# Reading an antibody interface with a bacterial NIL domain

The target is a bacterial NIL domain-containing protein, and the binder is an antibody Fv with a heavy chain (HC) and a light chain (LC).

Target sequence: MLRKKVELIFPERLIKEPVIYQVGKKFRVVTNIFRADVNESKGWVILELDGEQEEIDKSIQYLKALGIEVKELED

Starting design: VH: EVQLVESGGGLVQPGGSLRLSCAASGFTFSDLELHWVRQAPGKGLEWLGEIIMQVGITDYADSVKGRFTISADTSKNTAYLQMNSLRAEDTAVYYCARNEEGTVYWSLAYWGQGTLVTVSS VL: DIQMTQSPSSLSASVGDRVTITCRASQDIVFDFAWYQQKPGKAPKLLIYSIDNLASGVPSRFSGSGSGTDFTLTISSLQPEDFATYYCQQDADTTYTFGQGTKVEIK

Modelled complex:
């Protein structure tokens, strides 16, 4: 089990979508929100992904494929 | 306009193989989830599996696991259903379907017209 | 896997009637639940997603409700074009199981 923090910038169309829920459902990771600044036009989240490296990588690929800007953070 | 078009159906003998294609067109966002669903004559809908297109992750119903394989060629916006070791009970109309564009909800908003697969001697 | 049981398997009703179709799940479902309409010779059409949200272009006479294991599709005033088979579907456990279908016939 590894823990990886990512900075997420949501496009406006996804702000009201249950993206974080889908990540935890589709992949074998646990999601934990560390920080969030979200309104109707902006979505910024620091999310922690807990799981095997392969599942964390798939989660990040999925988030990028949705059009979410993903920056991997150092511990 | 979003369209899904299945092809590759036909008559095949028990034990045989067949590959179906699902060509997607007309969408604005990346095609993320594509599902295969079948319907035997006079019967209900049966989910078979999905692929998360951009990442290549697949999942299968127990009834076809080990015999069917889903793959995709994202450069062609096409998914494939490879069916091996076919049995008479695999006779059905096969649909491809996907979720609504611009959302992460899984529910299947777009469906193809279906392609008939008949497995008989 | 979560099994989905629809009732009734078929029904007949008159134009203007209120029609209720139920779907029972073998396990609790939080919100990963949808309803579809299928007319003969056609692909299914999404009606309701996430229990109670109307899909685009679906008339307001359709509504969904439910929680836990019991879910309901309601047609408030049945129209001739509502002659179809209706399916529920769940994805709470990522198996995407459909109910067996409910056929609605118009008298």
């Amino acid at each position: 089990m590894l823990r990886k923090k990512v900075e997420l910038i949501f496009p406006e169309r996804l702000i009201k979508e249950p993206v974080i829920y889908q990540v935890g459902k589709k992949f074998r990771v646990v999601t934990n929100i560390f920080r969030a600044d979200v309104n109707e036009s902006k979505g910024w989240v620091i999310l922690e992904l807990d799981g095997e490296q392969e599942e964390i990588d798939k989660s990040i690929q999925y988030l990028k494929a949705l059009g979410i800007e993903v920056k991997e953070l150092e511990d | 306009e979003v369209q899904l078009v299945e092809s590759g159906g036909g008559l095949v003998q028990p034990g045989g193989s067949l590959r179906l294609s699902c060509a997607a067109s007309g969408f604005t966002f990346s095609d993320l989830e594509l599902h295969w669903v079948r319907q035997a004559p006079g019967k209900g809908l049966e989910w078979l599996g999905e692929i998360i297109m951009q990442v290549g992750i697949t999942d299968y119903a127990d009834s076809v696991k080990g015999r069917f394989t889903i793959s995709a060629d994202t450069s062609k916006n096409t998914a494939y259903l490879q069916m091996n070791s076919l049995r008479a009970e695999d006779t059905a109309v096969y649909y491809c379907a996907r979720n609504e564009e611009g959302t992460v909800y899984w529910s299947l908003a777009y469906w193809g017209q279906g392609t008939l697969v008949t497995v008989s001697s | 896997d979560i099994q989905m049981t629809q009732s009734p398997s078929s029904l007949s009703a008159s134009v203007g009637d209120r029609v209720t179709i139920t779907c029972r799940a073998s396990q609790d479902i939080v919100f990963d639940f949808a309803w579809y309409q299928q007319k003969p010779g056609k692909a299914p059409k999404l009606l309701i997603y996430s229990i109670d949200n109307l899909a685009s272009g679906v008339p307001s006479r359709f509504s969904g409700s439910g929680s836990g294991t019991d879910f309901t599709l309601t047609i408030s005033s049945l129209q001739p074009e509502d002659f179809a088979t209706y399916y529920c579907q769940q994805d709470a456990d990522t198996t995407y199981t459909f109910g067996q279908g409910t056929k609605v016939e118009i008298k």

Every structure and outcome here is a computer prediction of binding, not a measurement. Residues are numbered sequentially along each chain, not by an antibody scheme.

In the starting design, CDR-H3 sits at the center: HC Val104 packs against target Glu17, Pro18, Val19, Gln22 and Leu66, and HC Thr103 hydrogen-bonds to target Glu17. CDR-H2 lies along the target helix running from Lys58 to Ala65. HC Glu33 forms a salt bridge with target Lys26, while the light chain meets target Tyr21 and Lys25.

## 1. HC Glu33Pro

With HC Glu33Pro, the modelled interaction gets weaker. The glutamate in CDR-H1 pairs with target Lys26, but the proline variant cannot be placed reliably enough to read its contacts. Proline lacks a backbone NH and restricts the chain, so it may distort the loop.

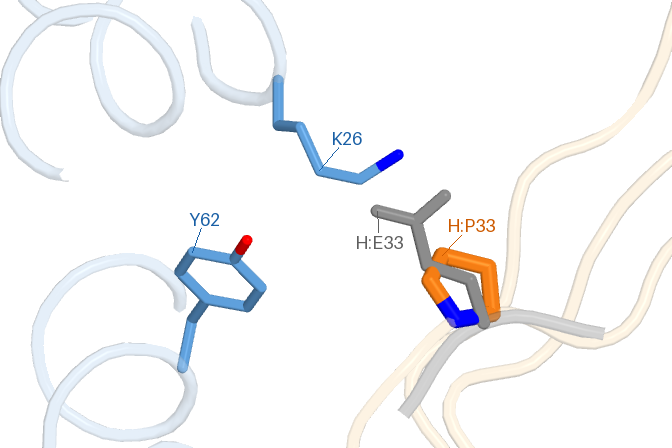
HC Glu33Pro near target Lys26 and Tyr62, with the old side chain gray, the new one orange and target residues blue. The close-ups each come from a single predicted structure, whose polar contacts are dashed; the text counts only contacts that most of the models share.

## 2. HC Tyr105Leu/HC Trp106Glu/LC Asp91Leu

HC Tyr105Leu/HC Trp106Glu/LC Asp91Leu makes the modelled interaction much stronger, and this becomes the best design so far. HC Trp106 only grazes target Gln22 and Lys25, whereas the glutamate forms salt bridges with target Lys25 and Lys26. HC Leu105 packs on target Pro18, as the tyrosine does. In CDR-L3, LC Leu91 gives up the aspartate's salt bridge to target Lys25 but keeps the backbone hydrogen bond. The new charge pairing plausibly helps, though the three changes share the credit.

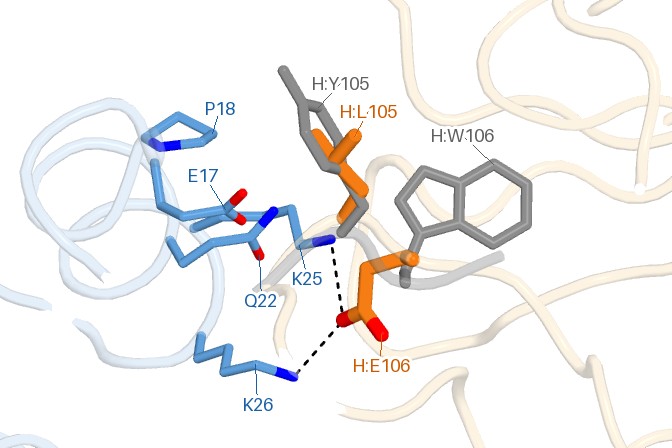
HC Trp106Glu and HC Tyr105Leu with target Glu17, Pro18, Gln22, Lys25 and Lys26.

## 3. HC Glu106Lys

Reversing the charge with HC Glu106Lys leaves the modelled interaction much weaker. The salt bridges disappear, and the new lysine packs on target Gln22 with its positive charge close to target Lys26. Repulsion probably adds to the cost of the lost pairing.

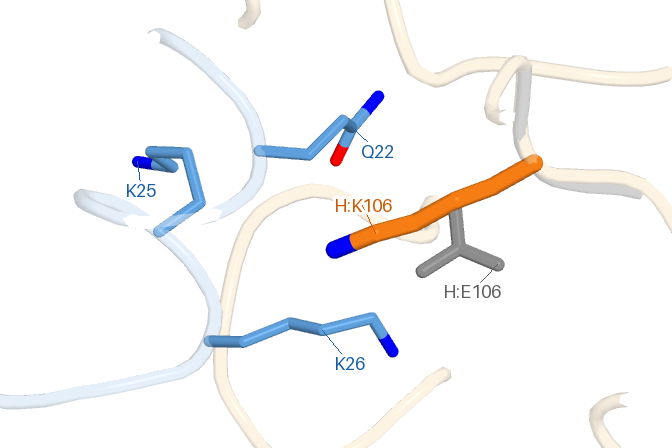
HC Glu106Lys beside target Gln22, Lys25 and Lys26.

## 4. LC Asp32Ser/LC Leu91Ser/LC Tyr96Ser

The modelled interaction weakens with LC Asp32Ser/LC Leu91Ser/LC Tyr96Ser. LC Ser32 in CDR-L1 loses the aspartate's hydrogen bond to target Tyr21 and salt bridge to target Lys25. LC Ser96 loses the tyrosine's hydrogen bond to target Lys26, while LC Ser91 keeps its backbone bond. Serine may be too short for this face, but no single change can be blamed.

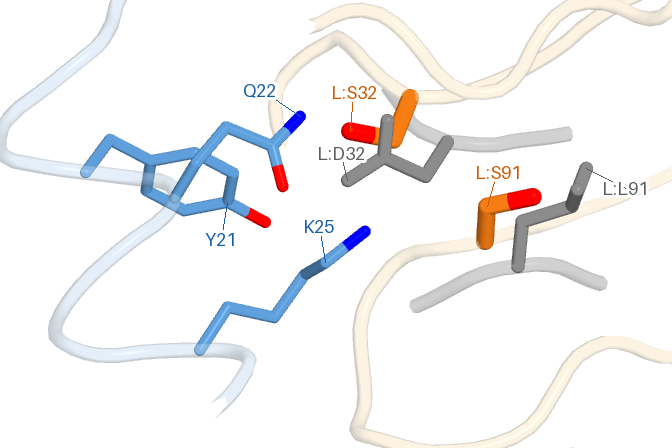
LC Asp32Ser and LC Leu91Ser near target Tyr21, Gln22 and Lys25.

## 5. HC Val55Asn

HC Val55Asn gives a much weaker modelled interaction. The valine in CDR-H2 packs against target Gln61, and asparagine instead hydrogen-bonds to that residue's backbone. Farther off, HC Leu32 loses contact with target Leu66, and LC Asp32 switches its hydrogen bond from target Tyr21 to Gln22. A polar group here seems to shift the whole fit, at a cost the new bond does not repay.

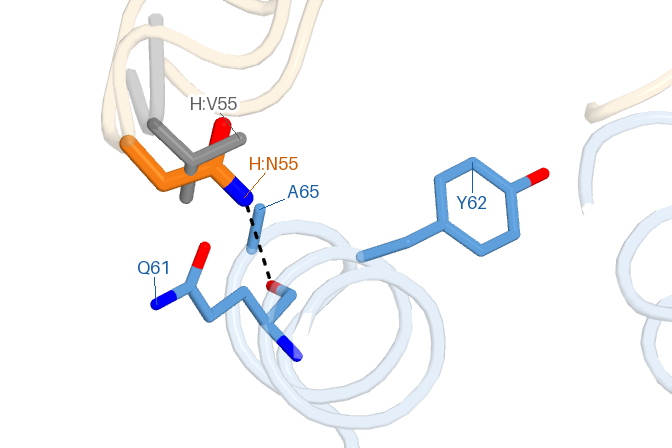
HC Val55Asn against target Gln61, Tyr62 and Ala65.

## 6. LC Thr94Val

After LC Thr94Val, the modelled interaction is weaker. The threonine in CDR-L3 only brushes target Lys25 and Lys26, and valine makes no lasting contact. LC Tyr96 also loses its hydrogen bond to target Lys26, and HC Leu32 its packing on target Leu66. Since the two side chains are similar in size, the hydroxyl may help position the loop.

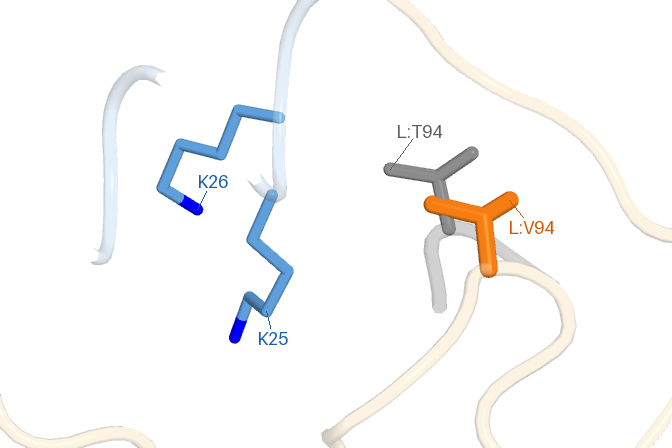
LC Thr94Val near target Lys25 and Lys26.

## 7. HC Glu106Tyr

HC Glu106Tyr weakens the modelled interaction. The tyrosine packs on target Gln22 and Lys26 and hydrogen-bonds to target Tyr62, but the salt bridges are gone. A bulky ring apparently suits this spot less well than glutamate, even with new contacts.

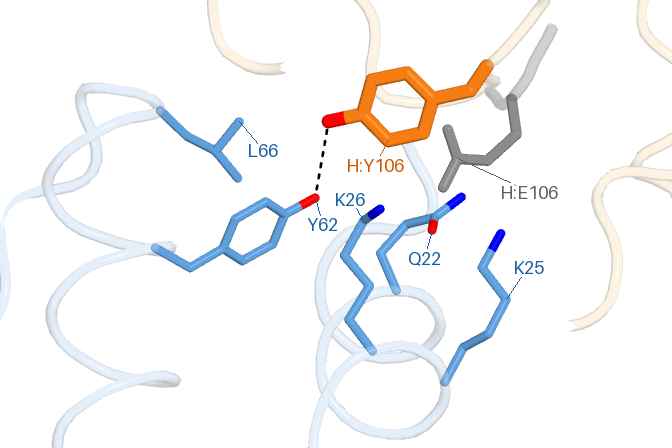
HC Glu106Tyr among target Gln22, Lys25, Lys26, Tyr62 and Leu66.

## 8. HC Phe29Tyr/HC Glu33Asp/LC Asp32His

For HC Phe29Tyr/HC Glu33Asp/LC Asp32His, the modelled interaction is much weaker. HC Tyr29 packs more closely on target Arg13, and HC Asp33 keeps the salt bridge to target Lys26. LC His32 hydrogen-bonds to and packs on target Tyr21, but no longer pairs with target Lys25, and LC Phe31 loses its packing on that tyrosine. The disturbance in CDR-L1 is a possible cause, though it is not isolated.

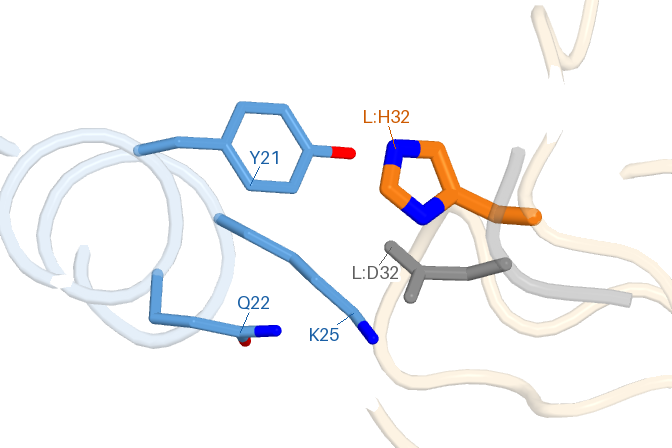
LC Asp32His with target Tyr21, Gln22 and Lys25.

## 9. HC Val55Ala/HC Glu106Leu

HC Val55Ala/HC Glu106Leu leaves the modelled interaction about the same, so the best design so far stands. HC Ala55 still packs on target Gln61, while HC Leu106 makes only glancing contact with target Gln22, Lys25 and Lys26. Unless the changes offset each other, the salt bridges from HC 106 are dispensable. The results with lysine and tyrosine may then owe more to positive charge and ring bulk.

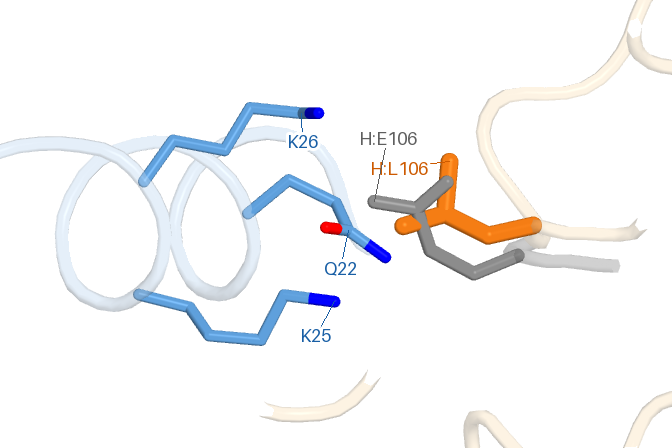
HC Glu106Leu beside target Gln22, Lys25 and Lys26.

## 10. HC Glu33Leu

The modelled interaction gets stronger with HC Glu33Leu, which is carried forward. Leucine hardly reaches target Lys26, so a salt bridge is lost. LC Asp32 also trades its salt bridge to target Lys25 for packing on target Tyr21. These contacts do not readily explain the gain. Perhaps, with HC Glu50 and HC Glu106 also near target Lys26, another acid is surplus and costly to bury.

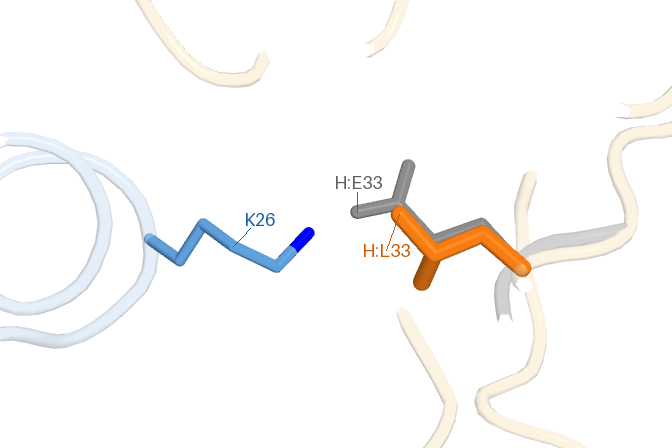
HC Glu33Leu next to target Lys26.

## 11. HC Val104Ile

With HC Val104Ile, the modelled interaction is essentially unchanged, and valine stays. Isoleucine packs against the same target residues and keeps the backbone hydrogen bond to target Glu17, though not the one to target Gln22. The site seems to tolerate an extra carbon without rewarding it.

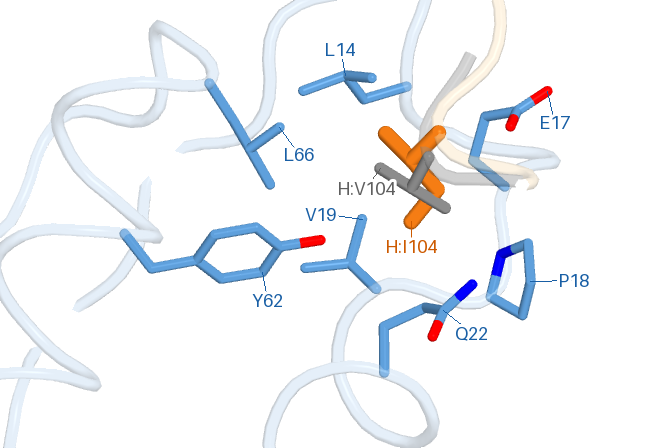
HC Val104Ile among target Leu14, Glu17, Pro18, Val19, Gln22, Tyr62 and Leu66.

## 12. LC Leu91Ser

On its own, LC Leu91Ser makes the modelled interaction weaker. The backbone hydrogen bond to target Lys25 survives, and LC Asp32 regains its salt bridge, but HC Leu105 loses its packing on target Pro18. The leucine may work indirectly, supporting the neighboring loops.

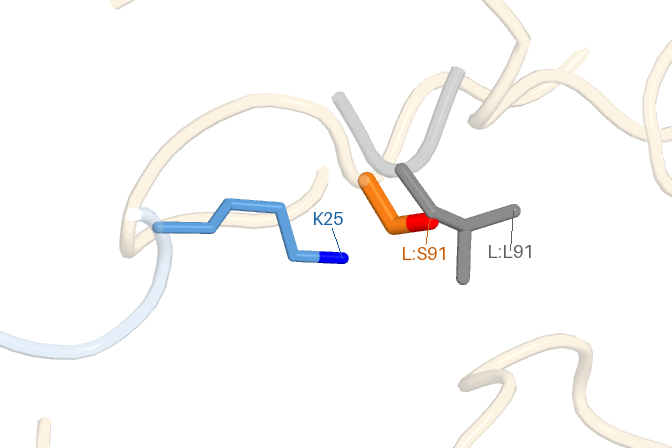
LC Leu91Ser beside target Lys25.

## 13. HC Leu33Lys

HC Leu33Lys greatly weakens the modelled interaction. Where leucine lies almost clear of target Lys26, lysine brings a like charge close to it. HC Glu106 also loses its salt bridge to target Lys25, and HC Ile57 its packing on target Gln61. As at HC 106, repulsion is the likely cause.

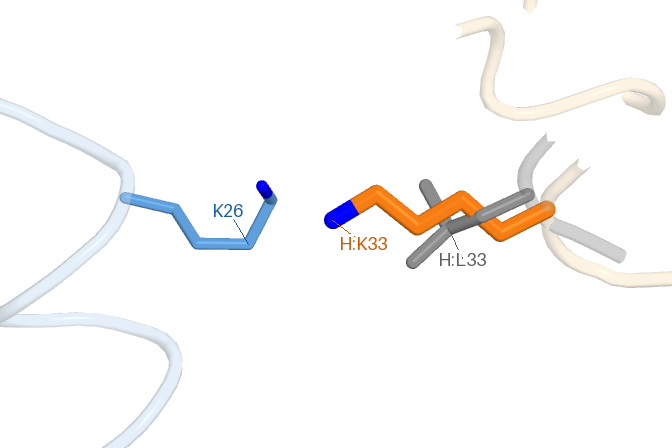
HC Leu33Lys next to target Lys26.

## 14. HC Glu50Asp/HC Ile52Val/LC Ala92Arg

A weaker modelled interaction follows HC Glu50Asp/HC Ile52Val/LC Ala92Arg. HC Asp50 keeps the salt bridge to target Lys26, but HC Val52 falls short of the isoleucine's packing on target Tyr62, and HC Ile57 loses target Gln61. LC Arg92, like the alanine, only skims target Tyr21 and Lys25. Either looser CDR-H2 packing or the added positive charge could be responsible.

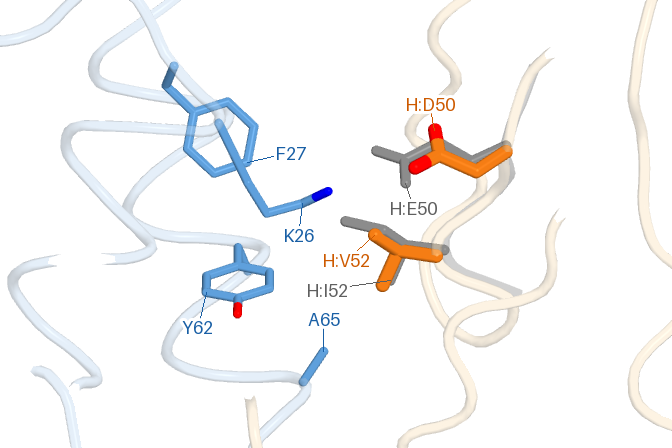
HC Ile52Val and HC Glu50Asp with target Lys26, Phe27, Tyr62 and Ala65.

## 15. HC Asp31Val/HC Leu32Val

HC Asp31Val/HC Leu32Val strengthens the modelled interaction, and both changes are kept. Neither old CDR-H1 residue holds a steady contact at this stage. HC Val31 makes none either, but HC Val32 packs on target Ala65. HC Phe29 gains packing on target Arg13, while HC Leu105 loses target Pro18. The loop may settle better against the target, though the two contributions cannot be separated.

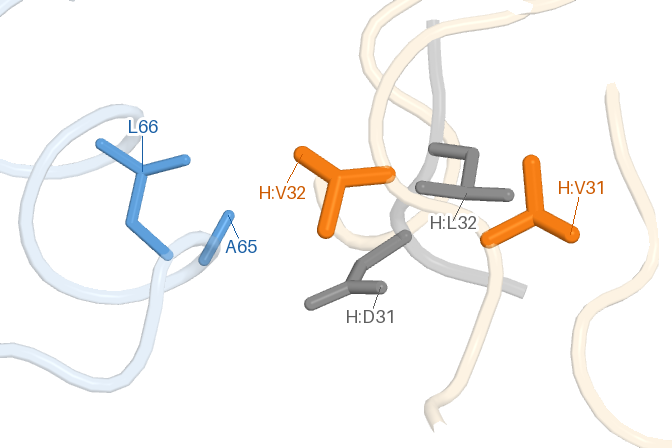
HC Leu32Val and HC Asp31Val near target Ala65 and Leu66.

## What this target wants from a binder

The best design overall is variant 15, with a confidently predicted interface and a much stronger modelled interaction than the start. It carries HC Asp31Val/Leu32Val/Glu33Leu/Tyr105Leu/Trp106Glu and LC Asp91Leu.

Final design: VH: EVQLVESGGGLVQPGGSLRLSCAASGFTFSVVLLHWVRQAPGKGLEWLGEIIMQVGITDYADSVKGRFTISADTSKNTAYLQMNSLRAEDTAVYYCARNEEGTVLESLAYWGQGTLVTVSS VL: DIQMTQSPSSLSASVGDRVTITCRASQDIVFDFAWYQQKPGKAPKLLIYSIDNLASGVPSRFSGSGSGTDFTLTISSLQPEDFATYYCQQLADTTYTFGQGTKVEIK

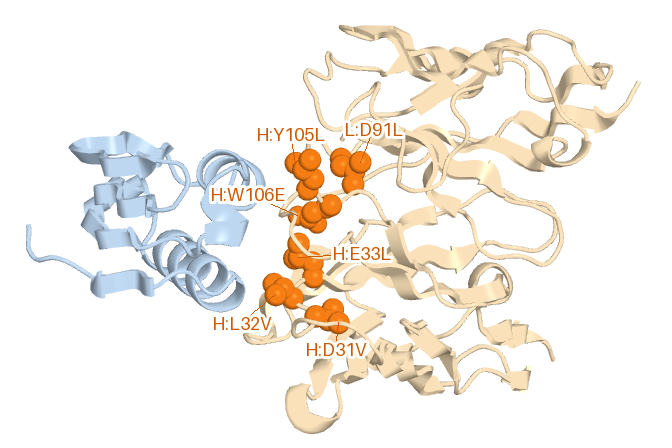
The whole final complex, with the target pale blue, the binder pale orange and side chains that differ from the start as orange spheres.

The predictions favor a branched aliphatic residue at HC 104, valine or isoleucine, packed among target Glu17, Pro18, Val19, Gln22 and Leu66. Along the target helix from Lys58 to Ala65, they favor nonpolar packing from HC Val32, Ile52, Val55 and Ile57, and disfavor asparagine at HC 55.

Around target Tyr21, Lys25 and Lys26, the favored design keeps acids at HC 50, HC 106 and LC 32, although leucine at HC 106 is tolerated alongside HC Ala55. Not every salt bridge pays: leucine is preferred to glutamate at HC 33. Leucine at LC 91 and threonine at LC 94 also appear to help despite little direct side-chain contact.

Above all, the predictions argue against lysine at HC 33 or HC 106, facing target Lys26. They also disfavor proline at HC 33, tyrosine at HC 106, serine at LC 91 and valine at LC 94.